Scientist: How does a nanobody grip a surface made mostly of loops, where acids and bases sit side by side and there is little hydrophobic area to bury? That is the problem with this site on a pentapeptide repeat-containing protein from Chromatiales.

The target sequence is: MPNEDQLIQFLYHGDFENFNKALEQMASRSIRGANLCGLDLRQLDAAGLDMRDCHLRRSDLRGLDLSTALLDGASIGGAKISGTLFPKNLGAEEINLSLVHGTRLRTIED

The starting nanobody is: DVQLQASGGGSVQAGGSLRLSCVASQNINDFIYMGWYRQVPGSQRERVALIARGRTNYAGSVEGRFTISRDNAKNSIYLQMNNLKPEDSAVYYCRAGSDYSYWGQGTQVTVSS

Here is the predicted structure of the unmutated complex.
């Protein structure tokens, strides 16, 4: 079974098929804190994915369904987000602040 | 430790409906996500439906036919499965996650043509 290092290497190589398969076998659905800057993530299956504290500067997130992902502490400065669906507990002002200034995303807790 | 008890499986004719239930041993508000997976022999588990952060996500093969829901008062999630097809036959598992993911025992769904 893949370990955490192998899991992230799938993303670096754009191997989303093996990434998605490996993720379902892991003890948790998490890439928390991963450095994903500049990556094309449009094929990522982000359902229920813990992406907290991820570095997503200048990544390509277009069309991605992040609505069930965890994004607390992630940063998206300069990312491409046309058509990206964000979680309900993440406000548009917070998203824009992170896009423009690279600040870490903060969610609204219920 | 978290325990998840899934139920509601059974046999049904194609076009029929079933409702699966999954009861957690703790407050489900403590989970970041919950969902339903299914598995046929010889294949990996596939995600069918997931609920998190006020949103739902469905596999394309079940969208429009299956509905995931949660009831915080009963510490439960449900999967309403309508217009069932033989290819929906599988063992269905509920899953809940926070820092760890937990799996329930499987419940068999069999759809006959």

Colleague: Every effect here comes from comparing computed models of the complex, so neither structures nor outcomes are measured. Numbering runs sequentially along each chain, with no antibody scheme. Each step mutates the parent, meaning the best binder so far.

Scientist: Binder Asp99, in CDR3, forms a salt bridge with target Arg52. What do you predict Asp99Ser does to engagement?

Colleague: Probably nothing, so the parent stays. Ser99 makes a backbone hydrogen bond to target Ser28 instead, and binder Arg53 loses its bridge to target Glu109. Exposed ion pairs compete with water, which may make them cheap to lose.

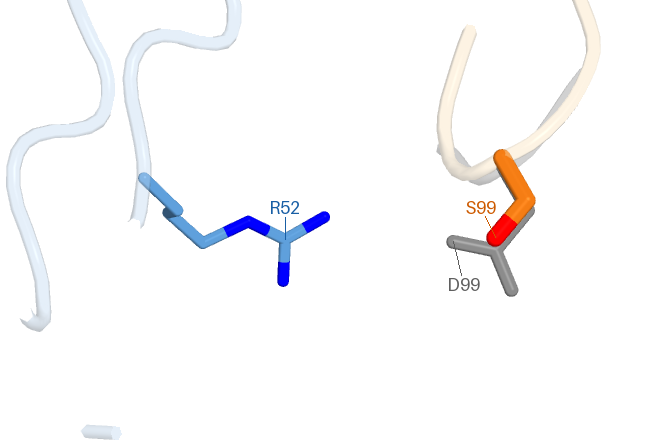
Asp99Ser beside target Arg52, with the old side chain gray, the new one orange and target residues blue. Throughout, dashed lines are the polar contacts of just the one model drawn; some don't hold up in repeat predictions, and the text doesn't count them.

Scientist: Ile32, in CDR1, rests against target Leu70. Would Ile32Trp with Asp99Ser make a stronger or weaker candidate?

Colleague: Neither; predicted binding is equivalent, and the pair is dropped. Trp32 spreads over target Asp50, Arg52 and Leu70, while binder Arg53 loses its bridge to target Asp72. The broader contact brings no net gain in this setting.

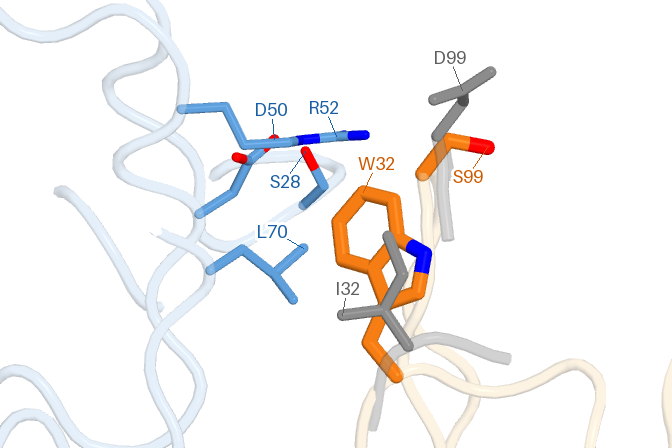
Ile32Trp with Asp99Ser, near target Ser28, Asp50, Arg52 and Leu70.

Scientist: Tyr33 lies against target Arg29, and Gly54, in CDR2, grazes target Lys88. Tell me whether Tyr33Ser, Gly54Gln and Asp99Ser together affect binding.

Colleague: They seem to: predicted binding weakens, and no reliable pose emerges. Asp99Ser is tolerated alone, so suspicion falls on losing the aromatic ring or the flexible glycine.

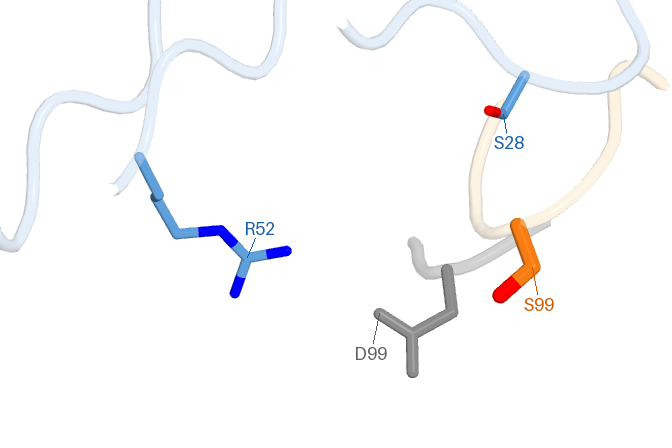
Asp99Ser near target Ser28 and Arg52.

Scientist: Ser101 hydrogen-bonds to target Ala27, backbone to backbone. What happens when the binder carries Ser101Thr along with Gly54Leu and Asp99Gln?

Colleague: Binding probably deteriorates. The binder's placement is uncertain, so I can't describe new contacts. Bulkier residues might crowd a close backbone approach, but no single mutation can be blamed.

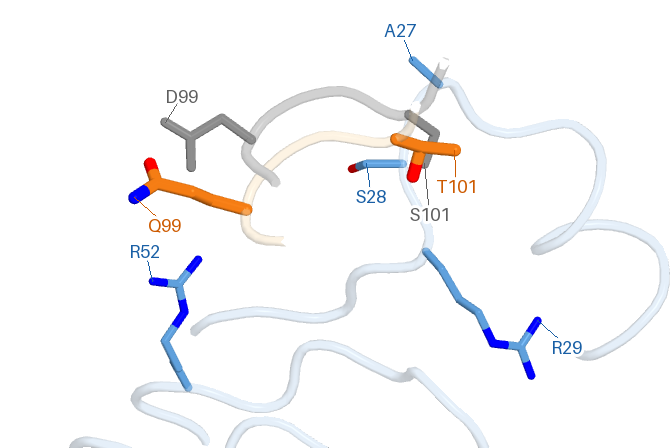
Ser101Thr and Asp99Gln near target Ala27, Ser28, Arg29 and Arg52.

Scientist: In CDR2, Leu50 contacts target Gly48 and Thr68, and Arg55 leans on target Ser67 and Lys88. Predict the consequence of Leu50Ala and Arg55Tyr, plus Tyr33Val.

Colleague: Probably weaker engagement, without a dependable pose. Shrinking both Tyr33 and Leu50 may remove too much packing surface, though the new tyrosine could also be responsible.

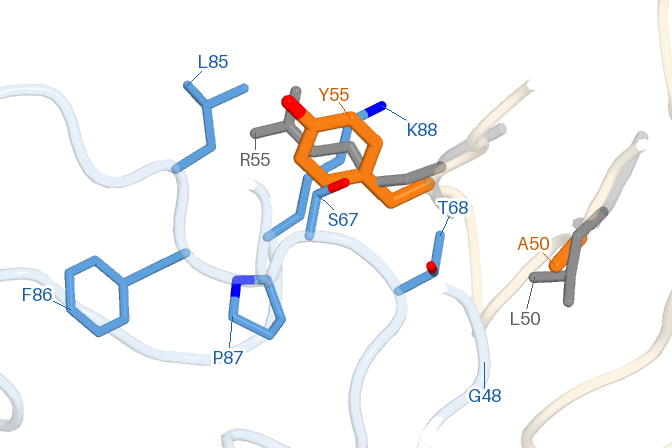
Arg55Tyr and Leu50Ala near target Gly48, Ser67, Thr68 and Lys88.

Scientist: Tyr100, in CDR3, only brushes target Ala27. Is Tyr100Asp a stronger or weaker candidate?

Colleague: It seems equivalent in predicted binding, so it isn't kept. Asp100 brushes the same alanine, suggesting that the ring contributes little.

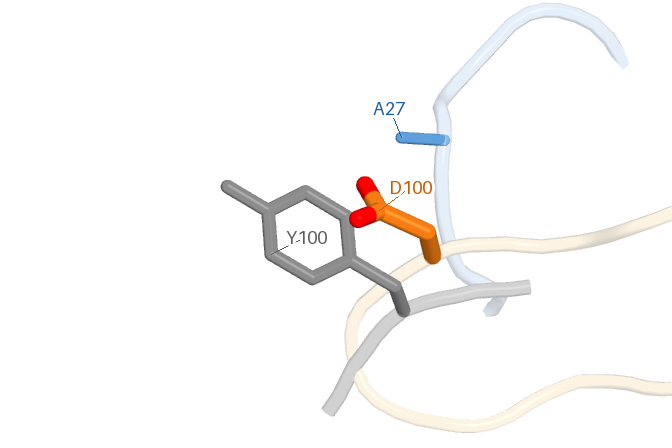
Tyr100Asp beside target Ala27.

Scientist: Take Gly54, near target Lys88, and Ser101, bonded to target Ala27. Do Gly54Pro and Ser101Asp affect binding?

Colleague: Apparently so: predicted binding weakens and the pose becomes doubtful. Proline restricts the backbone, and aspartate puts a charge near a backbone pairing. Either could be the trouble.

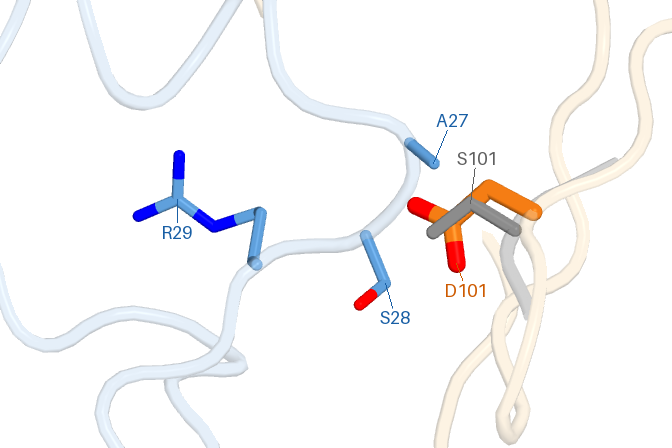
Ser101Asp near target Ala27, Ser28 and Arg29.

Scientist: Ala52 sits against target Thr68. Arg53 touches target Leu70 and bridges to Asp72 and Glu109. What happens with Ala52Gln, Arg53Met and Tyr100Leu?

Colleague: Binding probably deteriorates, and no convincing arrangement appears. Glutamine may not fit the alanine's space, and methionine can form neither bridge, but the effects can't be separated.

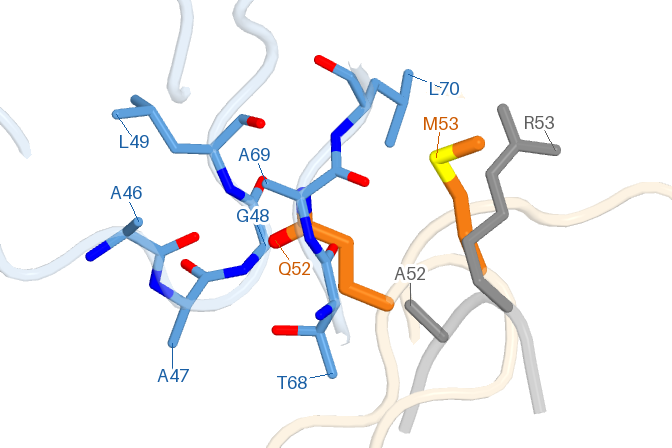
Arg53Met and Ala52Gln, laid onto the parent's pose, near target Gly48, Thr68 and Leu70.

Scientist: What do you predict for Leu50Val with Ser101Arg, changing the residues that meet target Gly48, Thr68 and Ala27?

Colleague: Probably weaker engagement, with the binder's position unresolved. Valine has less reach than leucine, and arginine adds bulk and positive charge near target Arg29. Both are only possible explanations.

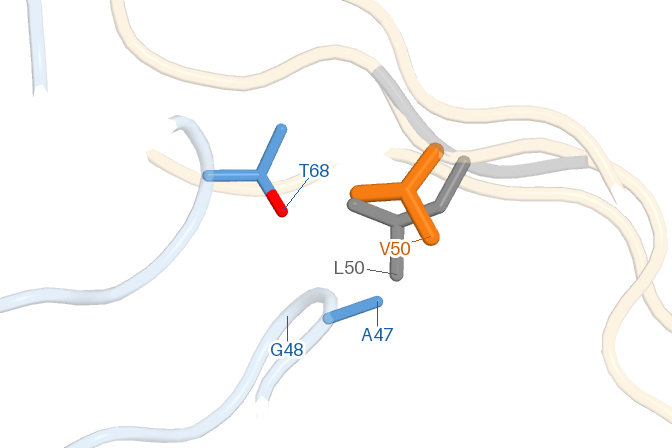
Leu50Val near target Ala47, Gly48 and Thr68.

Scientist: Arg95, in CDR3, bridges to target Glu24 but also lies near target Arg29. Is Arg95Phe with Ala52Ser and Arg53His a stronger or weaker candidate?

Colleague: Weaker, the predictions suggest, and they offer no trustworthy pose. Removing two arginines that pair with target acids may be too much at once, or serine may suit position 52 poorly.

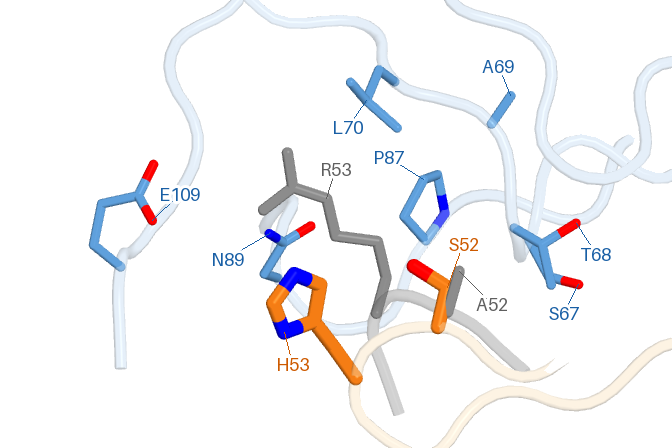
Arg53His and Ala52Ser, laid onto the parent's pose, near target Thr68, Leu70 and Glu109.

Scientist: Tell me whether Arg55Leu and Tyr100Gly affect binding. The old residues meet target Ser67 and Lys88, and Ala27, respectively.

Colleague: They don't appear to in the predictions, so the starting design remains the parent. Leu55 rests on target Thr68, and Gly100 skims target Ala27 and Ser28. Binder Arg95 trades its Glu24 bridge for a bond to target Met26's backbone. Neither original side chain looks essential.

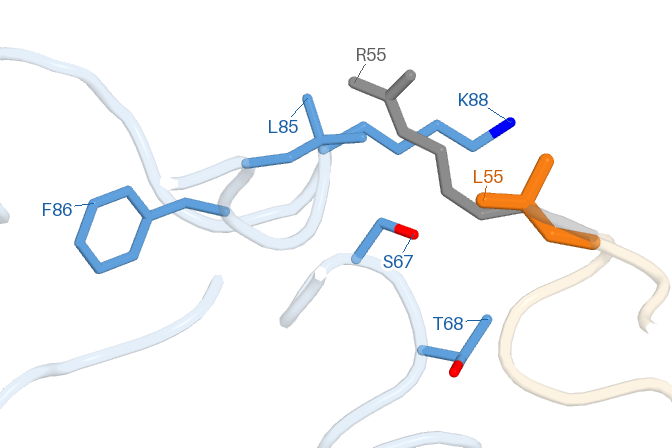
Arg55Leu near target Ser67, Thr68 and Lys88.

Scientist: What happens with Arg55Gly and Asp99Ser, removing the side chains that meet target Ser67, Lys88 and Arg52?

Colleague: Binding probably improves a great deal, and this becomes the parent. Gly55 now pairs backbone to backbone with target Ser67, and Gly54 does the same with target Lys88. Binder Leu50 shifts onto target Ala47, Tyr33 gains target Gly48, and Ser99 hardly touches the target.

Since Asp99Ser alone changes little, Gly55 is the likelier cause, though it isn't tested alone. I infer that adjacent glycines let CDR2 bend close enough for main-chain bonding, which leucine at 55 doesn't achieve.

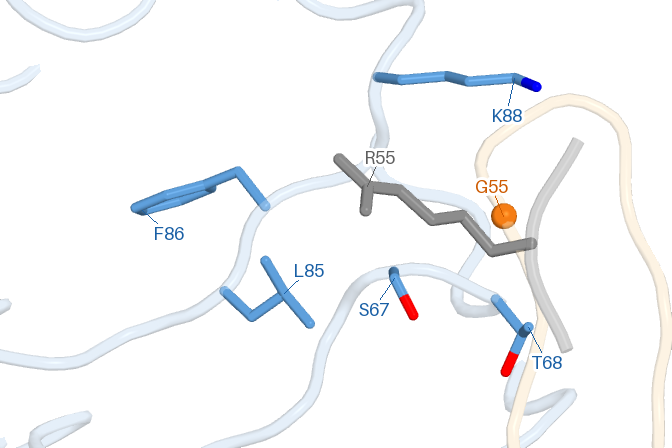
Arg55Gly near target Ser67, Thr68 and Lys88.

Scientist: Gly54 now bonds to target Lys88, and Ser99 grazes target Ser28. Predict the consequence of Gly54Phe with Ser99Thr.

Colleague: Probably much weaker engagement, so the parent stays. Phe54 contacts target Asn89 and Asp110, but both CDR2 glycine bonds disappear. Thr99 remains peripheral, so I suspect the ring pushes the loop away.

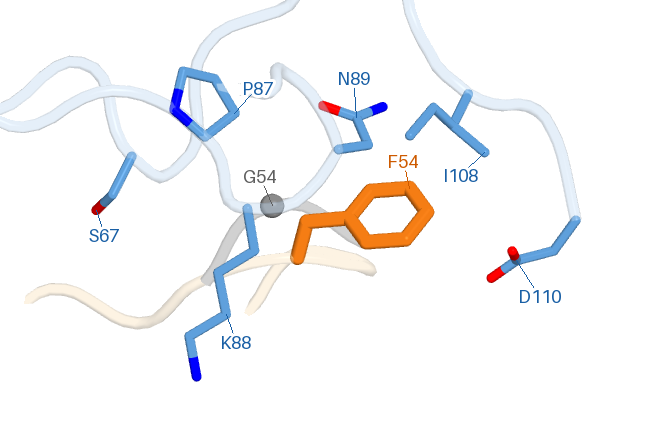
Gly54Phe near target Ser67, Lys88, Asn89 and Asp110.

Scientist: Thr56, in CDR2, has a backbone hydrogen bond to target Ser67, Ser99 is near target Ser28, and Tyr100 now rests on target Ala27. Do Thr56Gln, Ser99Asn and Tyr100Asp make a stronger or weaker candidate?

Colleague: Stronger, by prediction, and all three carry forward. Each new residue touches the target only lightly, while framework Arg47 regains a salt bridge to target Glu24. These contacts don't really explain the gain, and no one mutation earns the credit.

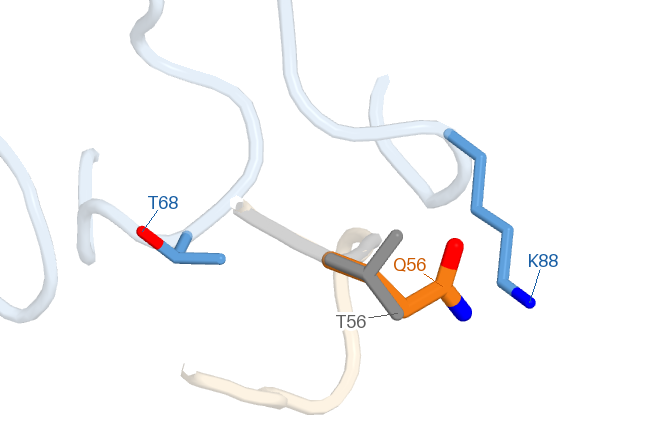
Thr56Gln near target Thr68 and Lys88.

Scientist: In this parent, Ile32 contacts target Asp50 and Leu70. Does Ile32Trp affect binding here?

Colleague: It seems to: predicted binding improves, giving a new parent. Trp32 keeps both contacts and adds target Ser28, although binder Arg47 loses the Glu24 bridge. The broad indole plausibly covers this patch better. It brought no gain alongside Asp99Ser earlier, so its value appears to depend on the surrounding interface.

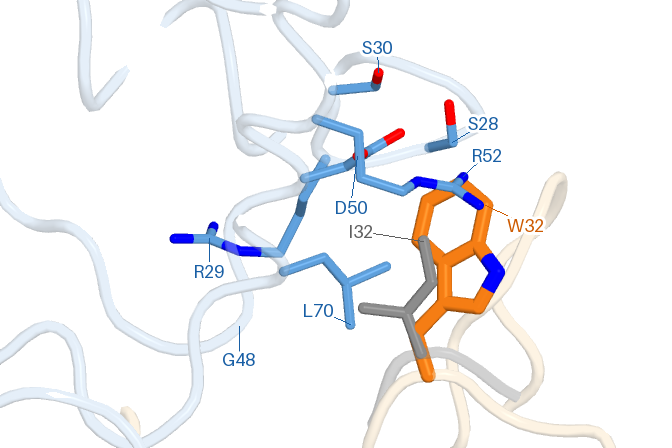
Ile32Trp near target Ser28, Asp50, Arg52 and Leu70.

Scientist: Arg95 still sits between target Glu24 and Arg29. What happens with Arg95Thr?

Colleague: Binding probably stays level, and the parent keeps its arginine. Thr95 makes no lasting target contact. Losing an attraction and a repulsion together may roughly cancel.

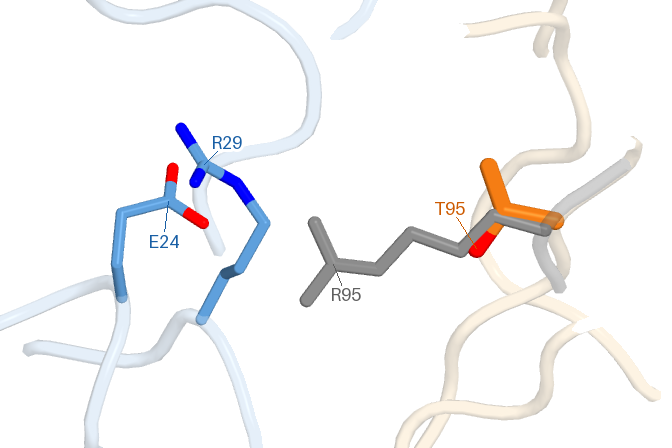
Arg95Thr near target Glu24 and Arg29.

Scientist: Predict the consequence of Gly54Leu alone, at the backbone bond to target Lys88.

Colleague: Probably far weaker engagement, so it is dropped. Leu54 reaches target Asn89, but the bond to Lys88 goes, as does binder Gly55's bond to target Ser67. This single mutation isolates position 54 and suggests that a bulky side chain disrupts the loop's close fit.

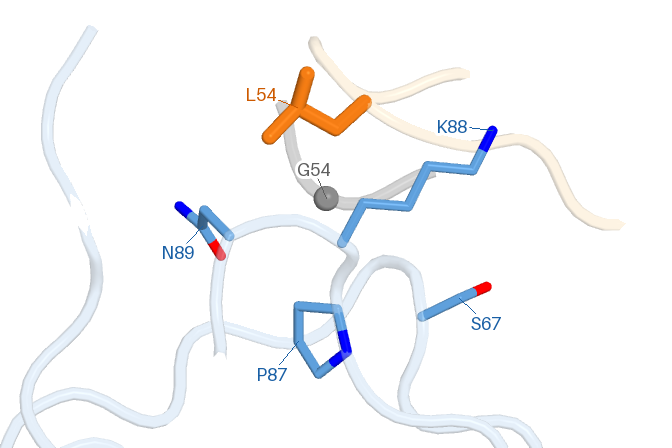
Gly54Leu near target Ser67, Pro87, Lys88 and Asn89.

Scientist: Would Gly54Asp with Ser101Asn be stronger or weaker? The old residues hydrogen-bond to the backbones of target Lys88 and Ala27.

Colleague: Much weaker in predicted binding, so the parent stands. Asp54 keeps the Lys88 bond, touches target Pro87 and adds a hydrogen bond to target Asn89. Yet Asn101 loses its bonds to Ala27, and Gly55 loses its bond to Ser67. Either mutation may contribute, but that Gly55 bond also vanishes with phenylalanine or leucine at 54, hinting that the two glycines work as a unit.

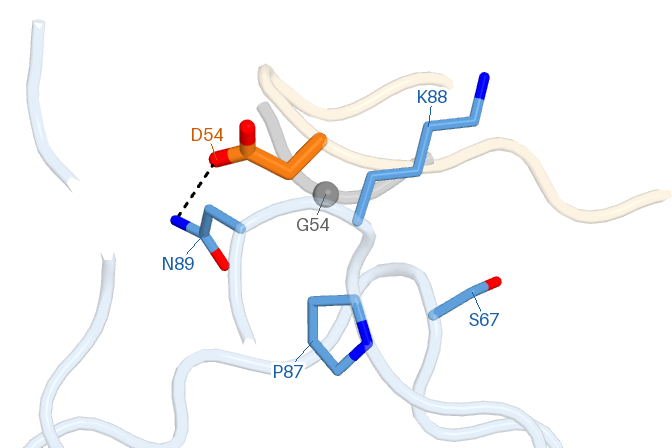
Gly54Asp near target Ser67, Pro87, Lys88 and Asn89.

Scientist: Which design comes out best overall?

Colleague: The one carrying Ile32Trp, Arg55Gly, Thr56Gln, Asp99Asn and Tyr100Asp relative to the start. Its predicted binding is far better, and its interface is modelled with confidence.

Its sequence is: DVQLQASGGGSVQAGGSLRLSCVASQNINDFWYMGWYRQVPGSQRERVALIARGGQNYAGSVEGRFTISRDNAKNSIYLQMNNLKPEDSAVYYCRAGSNDSYWGQGTQVTVSS

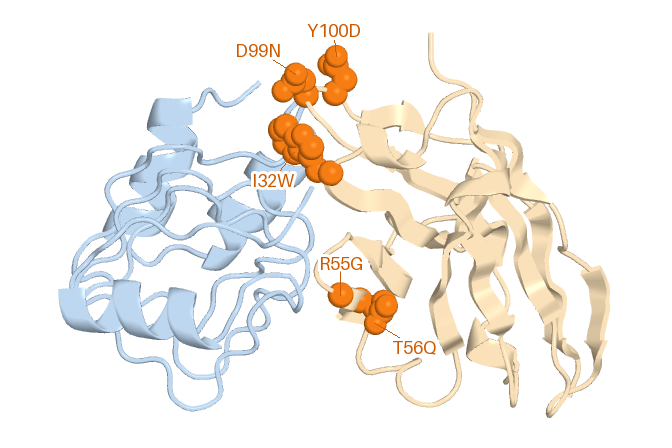
The whole final complex, with the target pale blue, the binder pale orange and side chains that differ from the start as orange spheres.

Scientist: So what does this target want from a binder?

Colleague: Above all, the predictions favor close backbone contact: glycines at binder positions 54 and 55, pairing with target Lys88 and Ser67. In the final model, Gln56 also bonds to target Ser67, Asn57 to target Asp65, and the small Ser101 to target Ala27.

Around those bonds, they favor a broad aromatic at 32, over target Ser28, Asp50 and Leu70. Binder Tyr33, Leu50 and Ala52 supply further packing, and Arg47 pairs with target Asp45. Changes at 33, 50, 52, 53 and 101 fare poorly, but only ever appear in combinations, so keeping those residues is a precaution.

Positions 95, 99 and 100 look tolerant, and the salt bridges from 95 and 99 seem dispensable. The main thing the predictions advise against is a side chain at 54, even one that adds contacts, because it appears to cost the loop its backbone fit.